The target was a DUF1330 domain-containing protein: MPAAYALAHLHGRSPHPDVIEYLERIQATLDPFHGRFLIHGDTLEVVEGEWPGSVVLIEFPGGMADAREWYASPAYQDILALRTDHTDGDVILADGVGPGYDPLERAEKLRSADPTGYAR

The starting antibody Fv, with its heavy (HC) and light (LC) chains each numbered sequentially, was: VH: EVQLVQSGAEVKKPGESLKISCKGSGYFFAVQWIGWVRQMPGKGLEWMGMILPNNSKTYYSEKFKVQVTISADKSISTAYLQWSSLKASDTAMYYCARRRKPRPKGFDYWGQGTLVTVSS VL: DIVMTQTPLSLSVTPGQPASISCRSSQSLVGRSNRHGLHWYLQKPGQSPQLLIYEASKRASGVPDRFSGSGSGTDFTLKISRVEAEDVGVYYCMQSKGDINTFGQGTKVEIK

Predicted starting complex, target first:
Amino acid sequence: MPAAYALAHLHGRSPHPDVIEYLERIQATLDPFHGRFLIHGDTLEVVEGEWPGSVVLIEFPGGMADAREWYASPAYQDILALRTDHTDGDVILADGVGPGYDPLERAEKLRSADPTGYAR
Amino acid sequence: EVQLVQSGAEVKKPGESLKISCKGSGYFFAVQWIGWVRQMPGKGLEWMGMILPNNSKTYYSEKFKVQVTISADKSISTAYLQWSSLKASDTAMYYCARRRKPRPKGFDYWGQGTLVTVSS
Amino acid sequence: DIVMTQTPLSLSVTPGQPASISCRSSQSLVGRSNRHGLHWYLQKPGQSPQLLIYEASKRASGVPDRFSGSGSGTDFTLKISRVEAEDVGVYYCMQSKGDINTFGQGTKVEIK
Repeated sequence: MPAAYALAHLHGRSPHPDVIEYLERIQATLDPFHGRFLIHGDTLEVVEGEWPGSVVLIEFPGGMADAREWYASPAYQDILALRTDHTDGDVILADGVGPGYDPLERAEKLRSADPTGYAR
Repeated sequence: EVQLVQSGAEVKKPGESLKISCKGSGYFFAVQWIGWVRQMPGKGLEWMGMILPNNSKTYYSEKFKVQVTISADKSISTAYLQWSSLKASDTAMYYCARRRKPRPKGFDYWGQGTLVTVSS
Repeated sequence: DIVMTQTPLSLSVTPGQPASISCRSSQSLVGRSNRHGLHWYLQKPGQSPQLLIYEASKRASGVPDRFSGSGSGTDFTLKISRVEAEDVGVYYCMQSKGDINTFGQGTKVEIK
């Protein structure tokens, strides 16, 4: 079963005690679902387009069910406003790919869905 | 893609009960608010209330809180609007719409509407 | 409940000309994080409403830049810089400051 990920693009952040409290409490909300930070910081290099702010990446080895249950959990919902009241941005949950994934699989799928050869 | 699909038009008599539905797809249904909006023939939009399916937390407009029941079943991604005893004055178009949590962006996706006609 | 008052209730506009719709609330709509819980919707004839502007001034995805929102506190304005035939319909403001939401009465925009 592939891992799943919570990916956040955060910007407009204000230094506020609530954001600090959120950071102090978030790992405890993740632990029941085996969530772990892979990227958590403002250090990034923009190579195309614009990315104002920072990125957060959290992995859920148990897959999308764990990511969804974490996000919906009372423990996480109790701290959510501590971040969202003071931070702009977007958060998504996404499936990872399995072992042995080959980008050619996506190329073939797109070719089959668009017989003219254009990809979406 | 996000979709909200509502149940079909209803023709009813005064005193009958009715339960109409709104099924969401293409997103994490349980963690987003579903609102219900009434539009009487030739009239404007009236917000009736909303529900968060994850915990069934529900808010009602004062005007509607004793007139309808809002509920949801997150296991089938469906929200409901229900009357125990319809009146002719309940004749209207009823929309469901999604309001994003935790970041308020207004009602960004709307159902197609359910026309309810109550006549003797 | 917060009362939302729109003016005018009806507007007839020559194509290509600007239009302006006012929305006034009975209470300040400054919510958490100093965001304004004020949104604008368009309902075209025979269609469901669609979001145009959220948080007073931010355009929803796919909304042309001829639509703009402004204002703060209790007074808000939707402007259409050049009205087109496809802009006809009824415009609504809505407050979402707290857990109770309220629409304005609507402003019908027609083309002359």

All structures and effects on binding described here were computed rather than measured, and however plausible, they remain predictions.

The first step, HC F28L in CDR-H1, was predicted to destabilize the complex. The phenylalanine had rested against target R68, Y71 and L93, whereas the leucine could not be placed reliably. A smaller aliphatic side chain may have been unable to span this patch. The starting design remained the current lead.

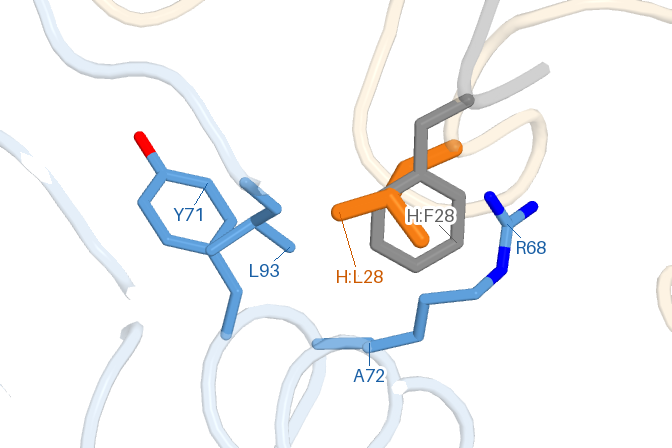
HC F28L, with the old side chain in gray, the new one in orange and target R68, Y71, A72 and L93 in blue. The close-ups each come from a single predicted structure, whose polar contacts are dashed; the text counts only contacts that most of the models share.

LC S33M, in CDR-L1, was predicted to stabilize the complex greatly. The serine had touched target D85 and hydrogen-bonded to its backbone, while methionine lay against target R13, S14, H86 and T87. The broader packing of a long, flexible side chain probably outweighed the lost bond, and this variant became the current lead.

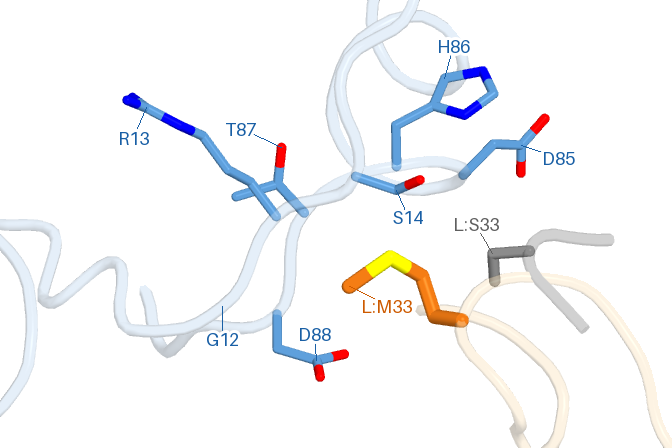
LC S33M among target G12 to S14 and D85 to D88.

At the same position, LC M33D brought a predicted destabilization and was discarded. Aspartate gave up the methionine's contacts and sat against target D85, where the two negative charges presumably repelled each other. The neighboring LC R32 also stopped packing against that residue.

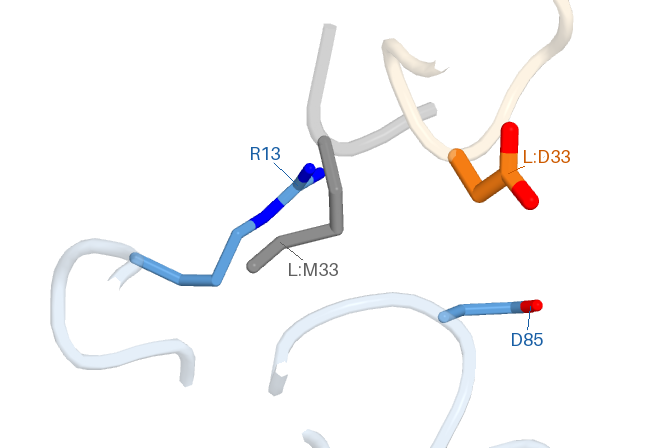
LC M33D beside target R13 and D85, with the old binder superimposed on the new pose.

With LC R35Q, also in CDR-L1, the modelled complex was strongly destabilized, so arginine was retained. It had formed a salt bridge with target D88 and hydrogen bonds to the backbone of target T84 and T87. Glutamine, which is shorter and cannot supply the charge, took no well-defined position.

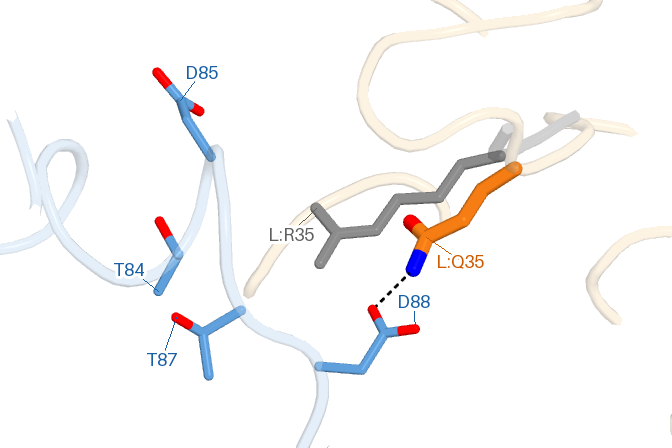
LC R35Q with target T84, D85, T87 and D88.

The next step combined HC V31T in CDR-H1 with HC L52F in CDR-H2 and was predicted to destabilize the complex. Threonine kept the valine's contacts with target Y71 and A72, and phenylalanine reached target Q77 where leucine had made no consistent contact. Meanwhile, LC M33 gained target G12 and lost target T87. A hydroxyl in a largely nonpolar contact may have been costly, but the step did not separate the two mutations, and the pair was set aside.

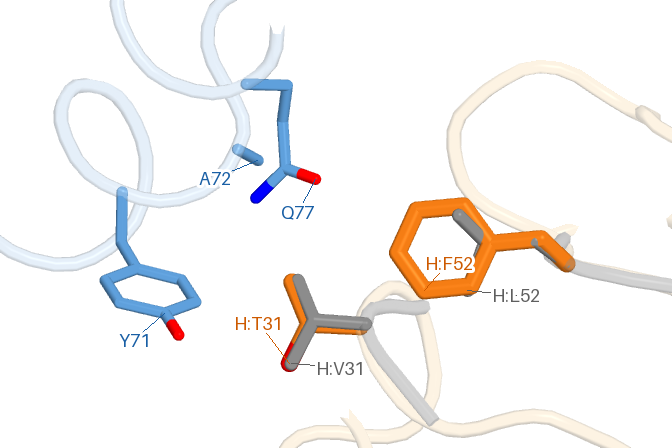
HC V31T and HC L52F near target Y71, A72 and Q77.

Together, HC N54W in CDR-H2 and LC R32K in CDR-L1 destabilized the predicted complex, leaving the current lead unchanged. The asparagine had touched target A72 and hydrogen-bonded to its backbone, whereas tryptophan lay against target P74 and Q77. Lysine preserved both the packing and the salt bridge that arginine had made with target D85, which made the loss of the asparagine's contacts the likelier cause.

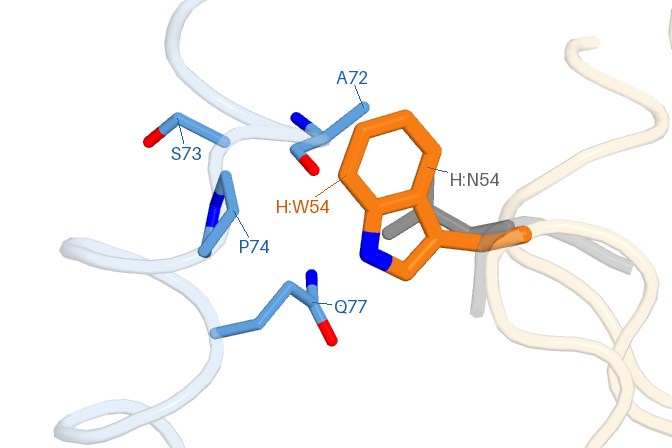
HC N54W alongside target A72, S73, P74 and Q77.

Pairing HC F28Q with HC K101S in CDR-H3 was also predicted to destabilize the complex. Glutamine stayed against target R68 and bonded to its backbone, but lacked the ring's contacts with target Y71 and L93. Serine lost the lysine's hydrogen bond to target Q77 and found no lasting partner. Elsewhere, HC V31 gained contact with target Q77, and HC N54 no longer packed against target A72. Either mutation could have been responsible, and neither was kept.

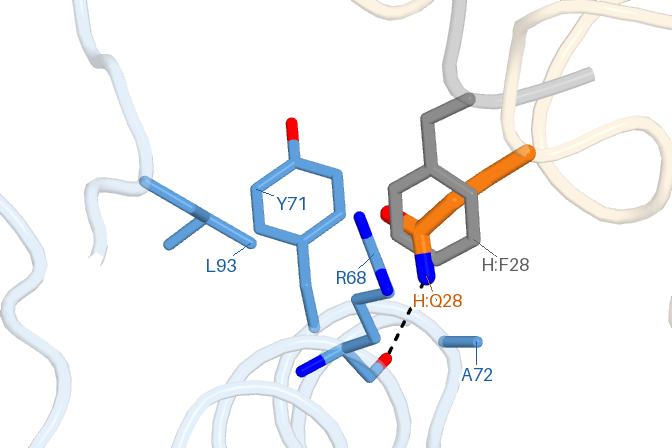
HC F28Q facing target R68, Y71, A72 and L93.

For LC R32N with LC R35N, the prediction was again a destabilized complex, and both arginines stayed. LC N32 still lay against target D85 and LC N35 only grazed target D88. The salt bridges to both were gone, along with the backbone bonds to target T84 and T87. Short, neutral amides appeared to be a poor match for this acidic stretch.

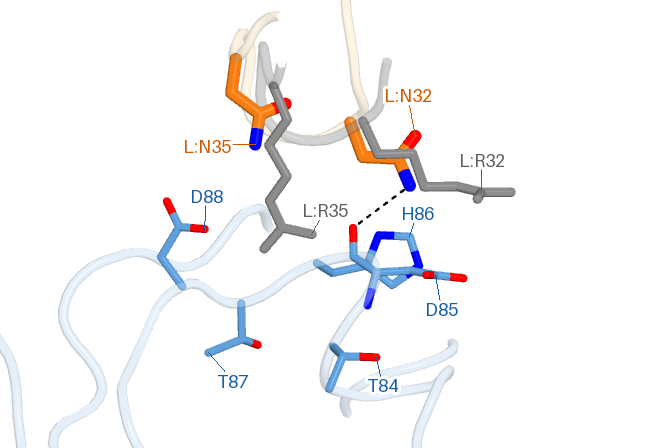
LC R32N and LC R35N along target T84 to D88.

LC R32F was predicted to destabilize the complex severely and was rejected. In place of an arginine paired with target D85 stood a ring whose position was uncertain. Phenylalanine offers a carboxylate neither a countercharge nor a conventional hydrogen bond, which may explain the size of the penalty.

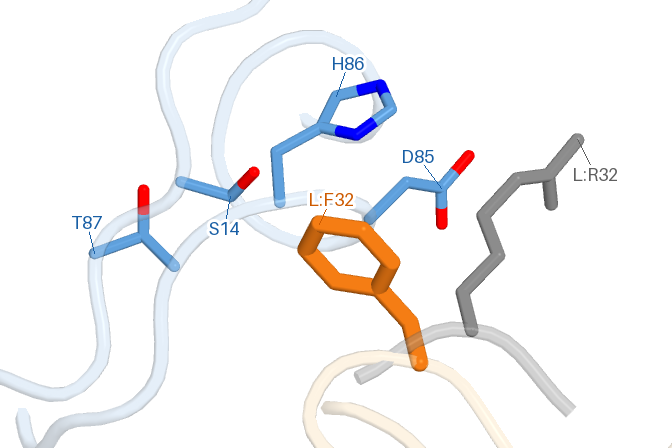
LC R32F near target S14, D85, H86 and T87.

In CDR-H3, HC P102T destabilized the modelled complex. Threonine kept the proline's contact with target T84 and added target L80, but LC M33 lost target S14 and LC R35 lost its bond to the backbone of target T84. Proline, which was retained, may have held the loop in a shape that supported these light-chain contacts.

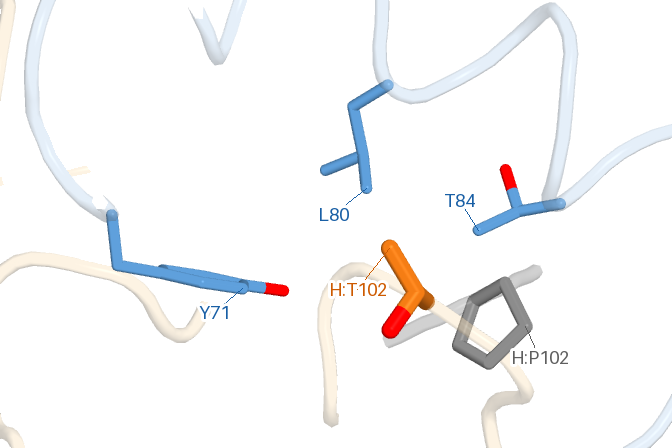
HC P102T with target Y71, L80 and T84.

HC L52F and LC R32K were then combined and were predicted to stabilize the complex. Phenylalanine again supplied a contact with target Q77 that leucine lacked, and lysine maintained the packing and salt bridge at target D85. Both entered the current lead, although neither could be credited alone. The result suggested that their earlier partners, HC V31T and HC N54W, had been the liabilities in those steps.

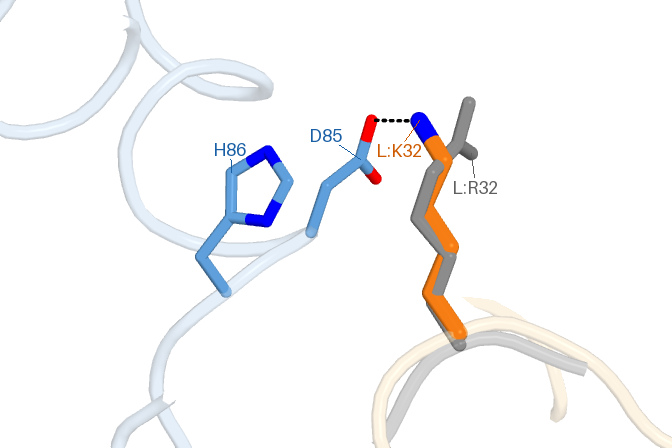
LC R32K beside target D85 and H86.

On this new background, a destabilized complex was predicted for HC F28W. Tryptophan held target R68 and Y71 but exchanged target L93 for A72, while HC V31 lost its own contact with that alanine. The larger ring seemed to encroach on its neighbor, and phenylalanine was kept.

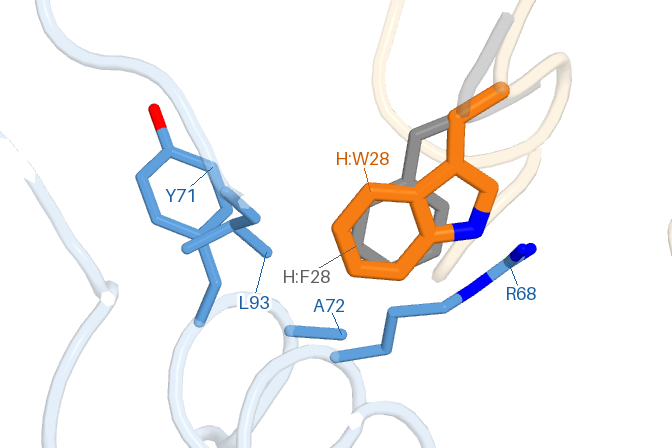
HC F28W among target R68, Y71, A72 and L93.

The mutation LC R35L was computed to destabilize the complex and was not carried forward. Leucine made no persistent contact with the target, and HC F28 also lost its packing against target Y71. As with the amides tried here, the likely cost was the arginine's salt bridge and backbone hydrogen bonds.

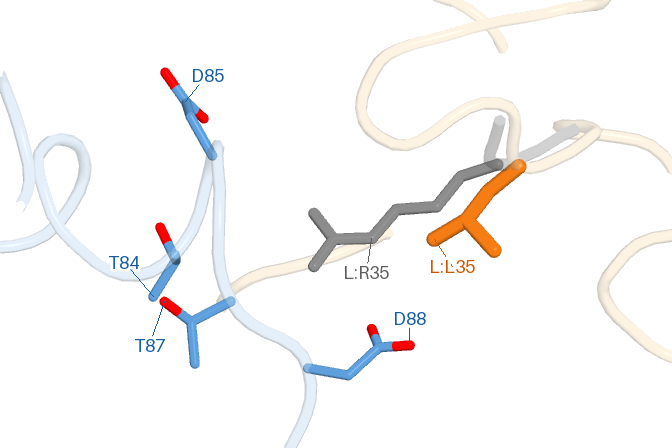
LC R35L opposite target T84, D85, T87 and D88.

HC K101Y gave a predicted stabilization and joined the current lead. The lysine had hydrogen-bonded to target Q77 and touched target L80; tyrosine did both and also packed against the glutamine. HC P102 gained contact with target L80, while HC F52 lost target Q77. A ring tipped with a hydroxyl probably suited this helical surface by adding packing without sacrificing the polar interaction.

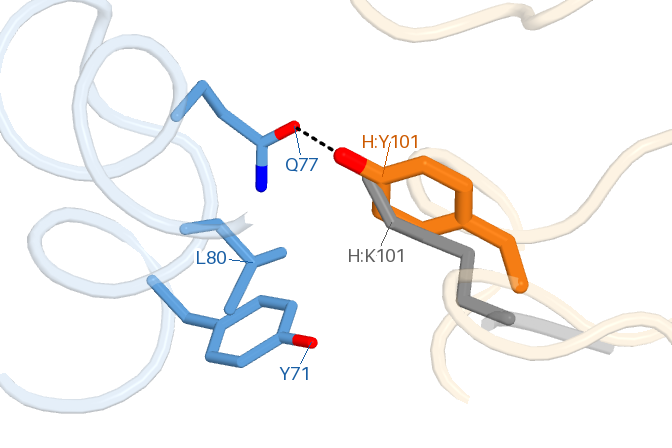
HC K101Y with target Y71, Q77 and L80.

A large destabilization was predicted for HC N54Y, so asparagine remained. Tyrosine still touched target A72 but made no hydrogen bond to its backbone. Tryptophan had lost the same bond, suggesting that this position needed a small polar side chain more than aromatic bulk.

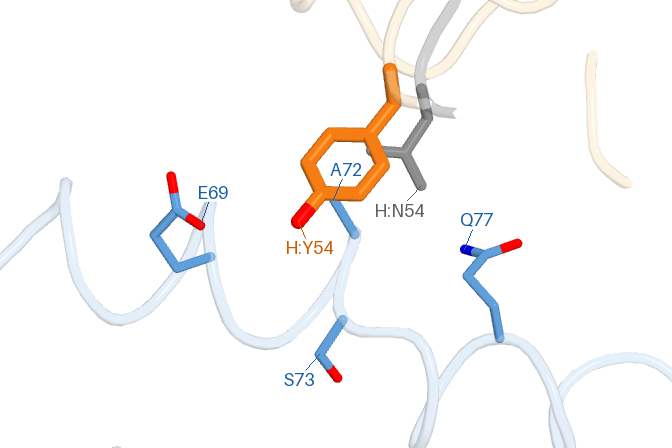
HC N54Y near target E69, A72, S73 and Q77.

Restoring the original serine through LC M33S was predicted to destabilize the complex. Methionine, by then lying against target D85, H86 and T87, gave way to a residue that only hydrogen-bonded to the backbone of target D85. Packing again appeared to be worth more than that bond, and methionine was retained.

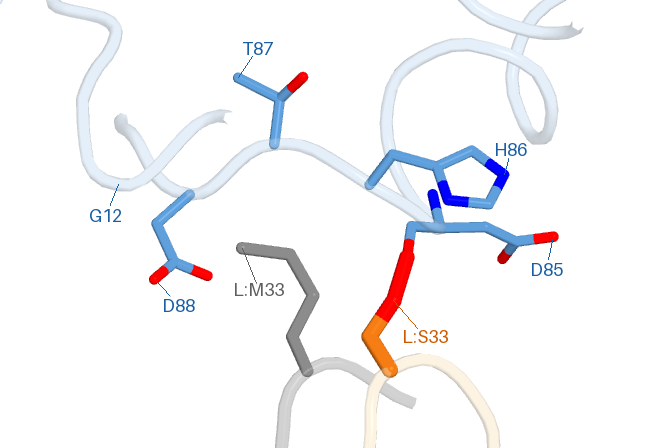
LC M33S beside target G12 and D85 to D88.

The best design overall carried HC L52F, HC K101Y, LC R32K and LC S33M: VH: EVQLVQSGAEVKKPGESLKISCKGSGYFFAVQWIGWVRQMPGKGLEWMGMIFPNNSKTYYSEKFKVQVTISADKSISTAYLQWSSLKASDTAMYYCARRRYPRPKGFDYWGQGTLVTVSS VL: DIVMTQTPLSLSVTPGQPASISCRSSQSLVGKMNRHGLHWYLQKPGQSPQLLIYEASKRASGVPDRFSGSGSGTDFTLKISRVEAEDVGVYYCMQSKGDINTFGQGTKVEIK

Its complex was predicted to be far more stable than that of the starting design, although the interface was modelled with only moderate confidence.

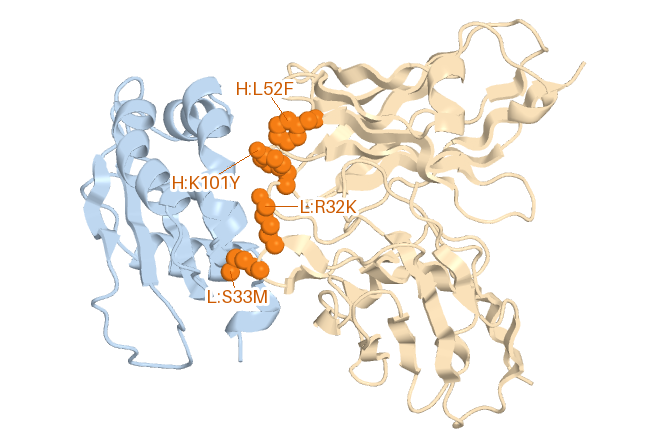
The whole final complex, with the target in pale blue, the binder in pale orange and the side chains that differ from the start as orange spheres.

Along the target's acidic stretch, the predictions favored positive charge: arginine at LC 35 for target D88 and the nearby backbone, and lysine or arginine at LC 32 for target D85. HC R103 also paired with target D88 in the final model, but was never varied. At LC 33, they favored the long, nonpolar methionine over serine or aspartate.

On the target's helical surface, the predictions favored closely fitted packing with selected hydrogen bonds. This meant phenylalanine at HC 28 against target R68, Y71 and the strand residue L93, probably valine at HC 31, asparagine at HC 54 for the backbone of target A72, and tyrosine and proline at HC 101 and 102 against target Q77, L80 and T84. Phenylalanine at HC 52 was favored only as part of a pair and had no consistent target contact in the end. The changes to avoid, by these predictions, were neutralizing LC 32 or 35, placing an acid beside target D85, making HC 28 smaller or larger, and putting a bulky aromatic residue at HC 54.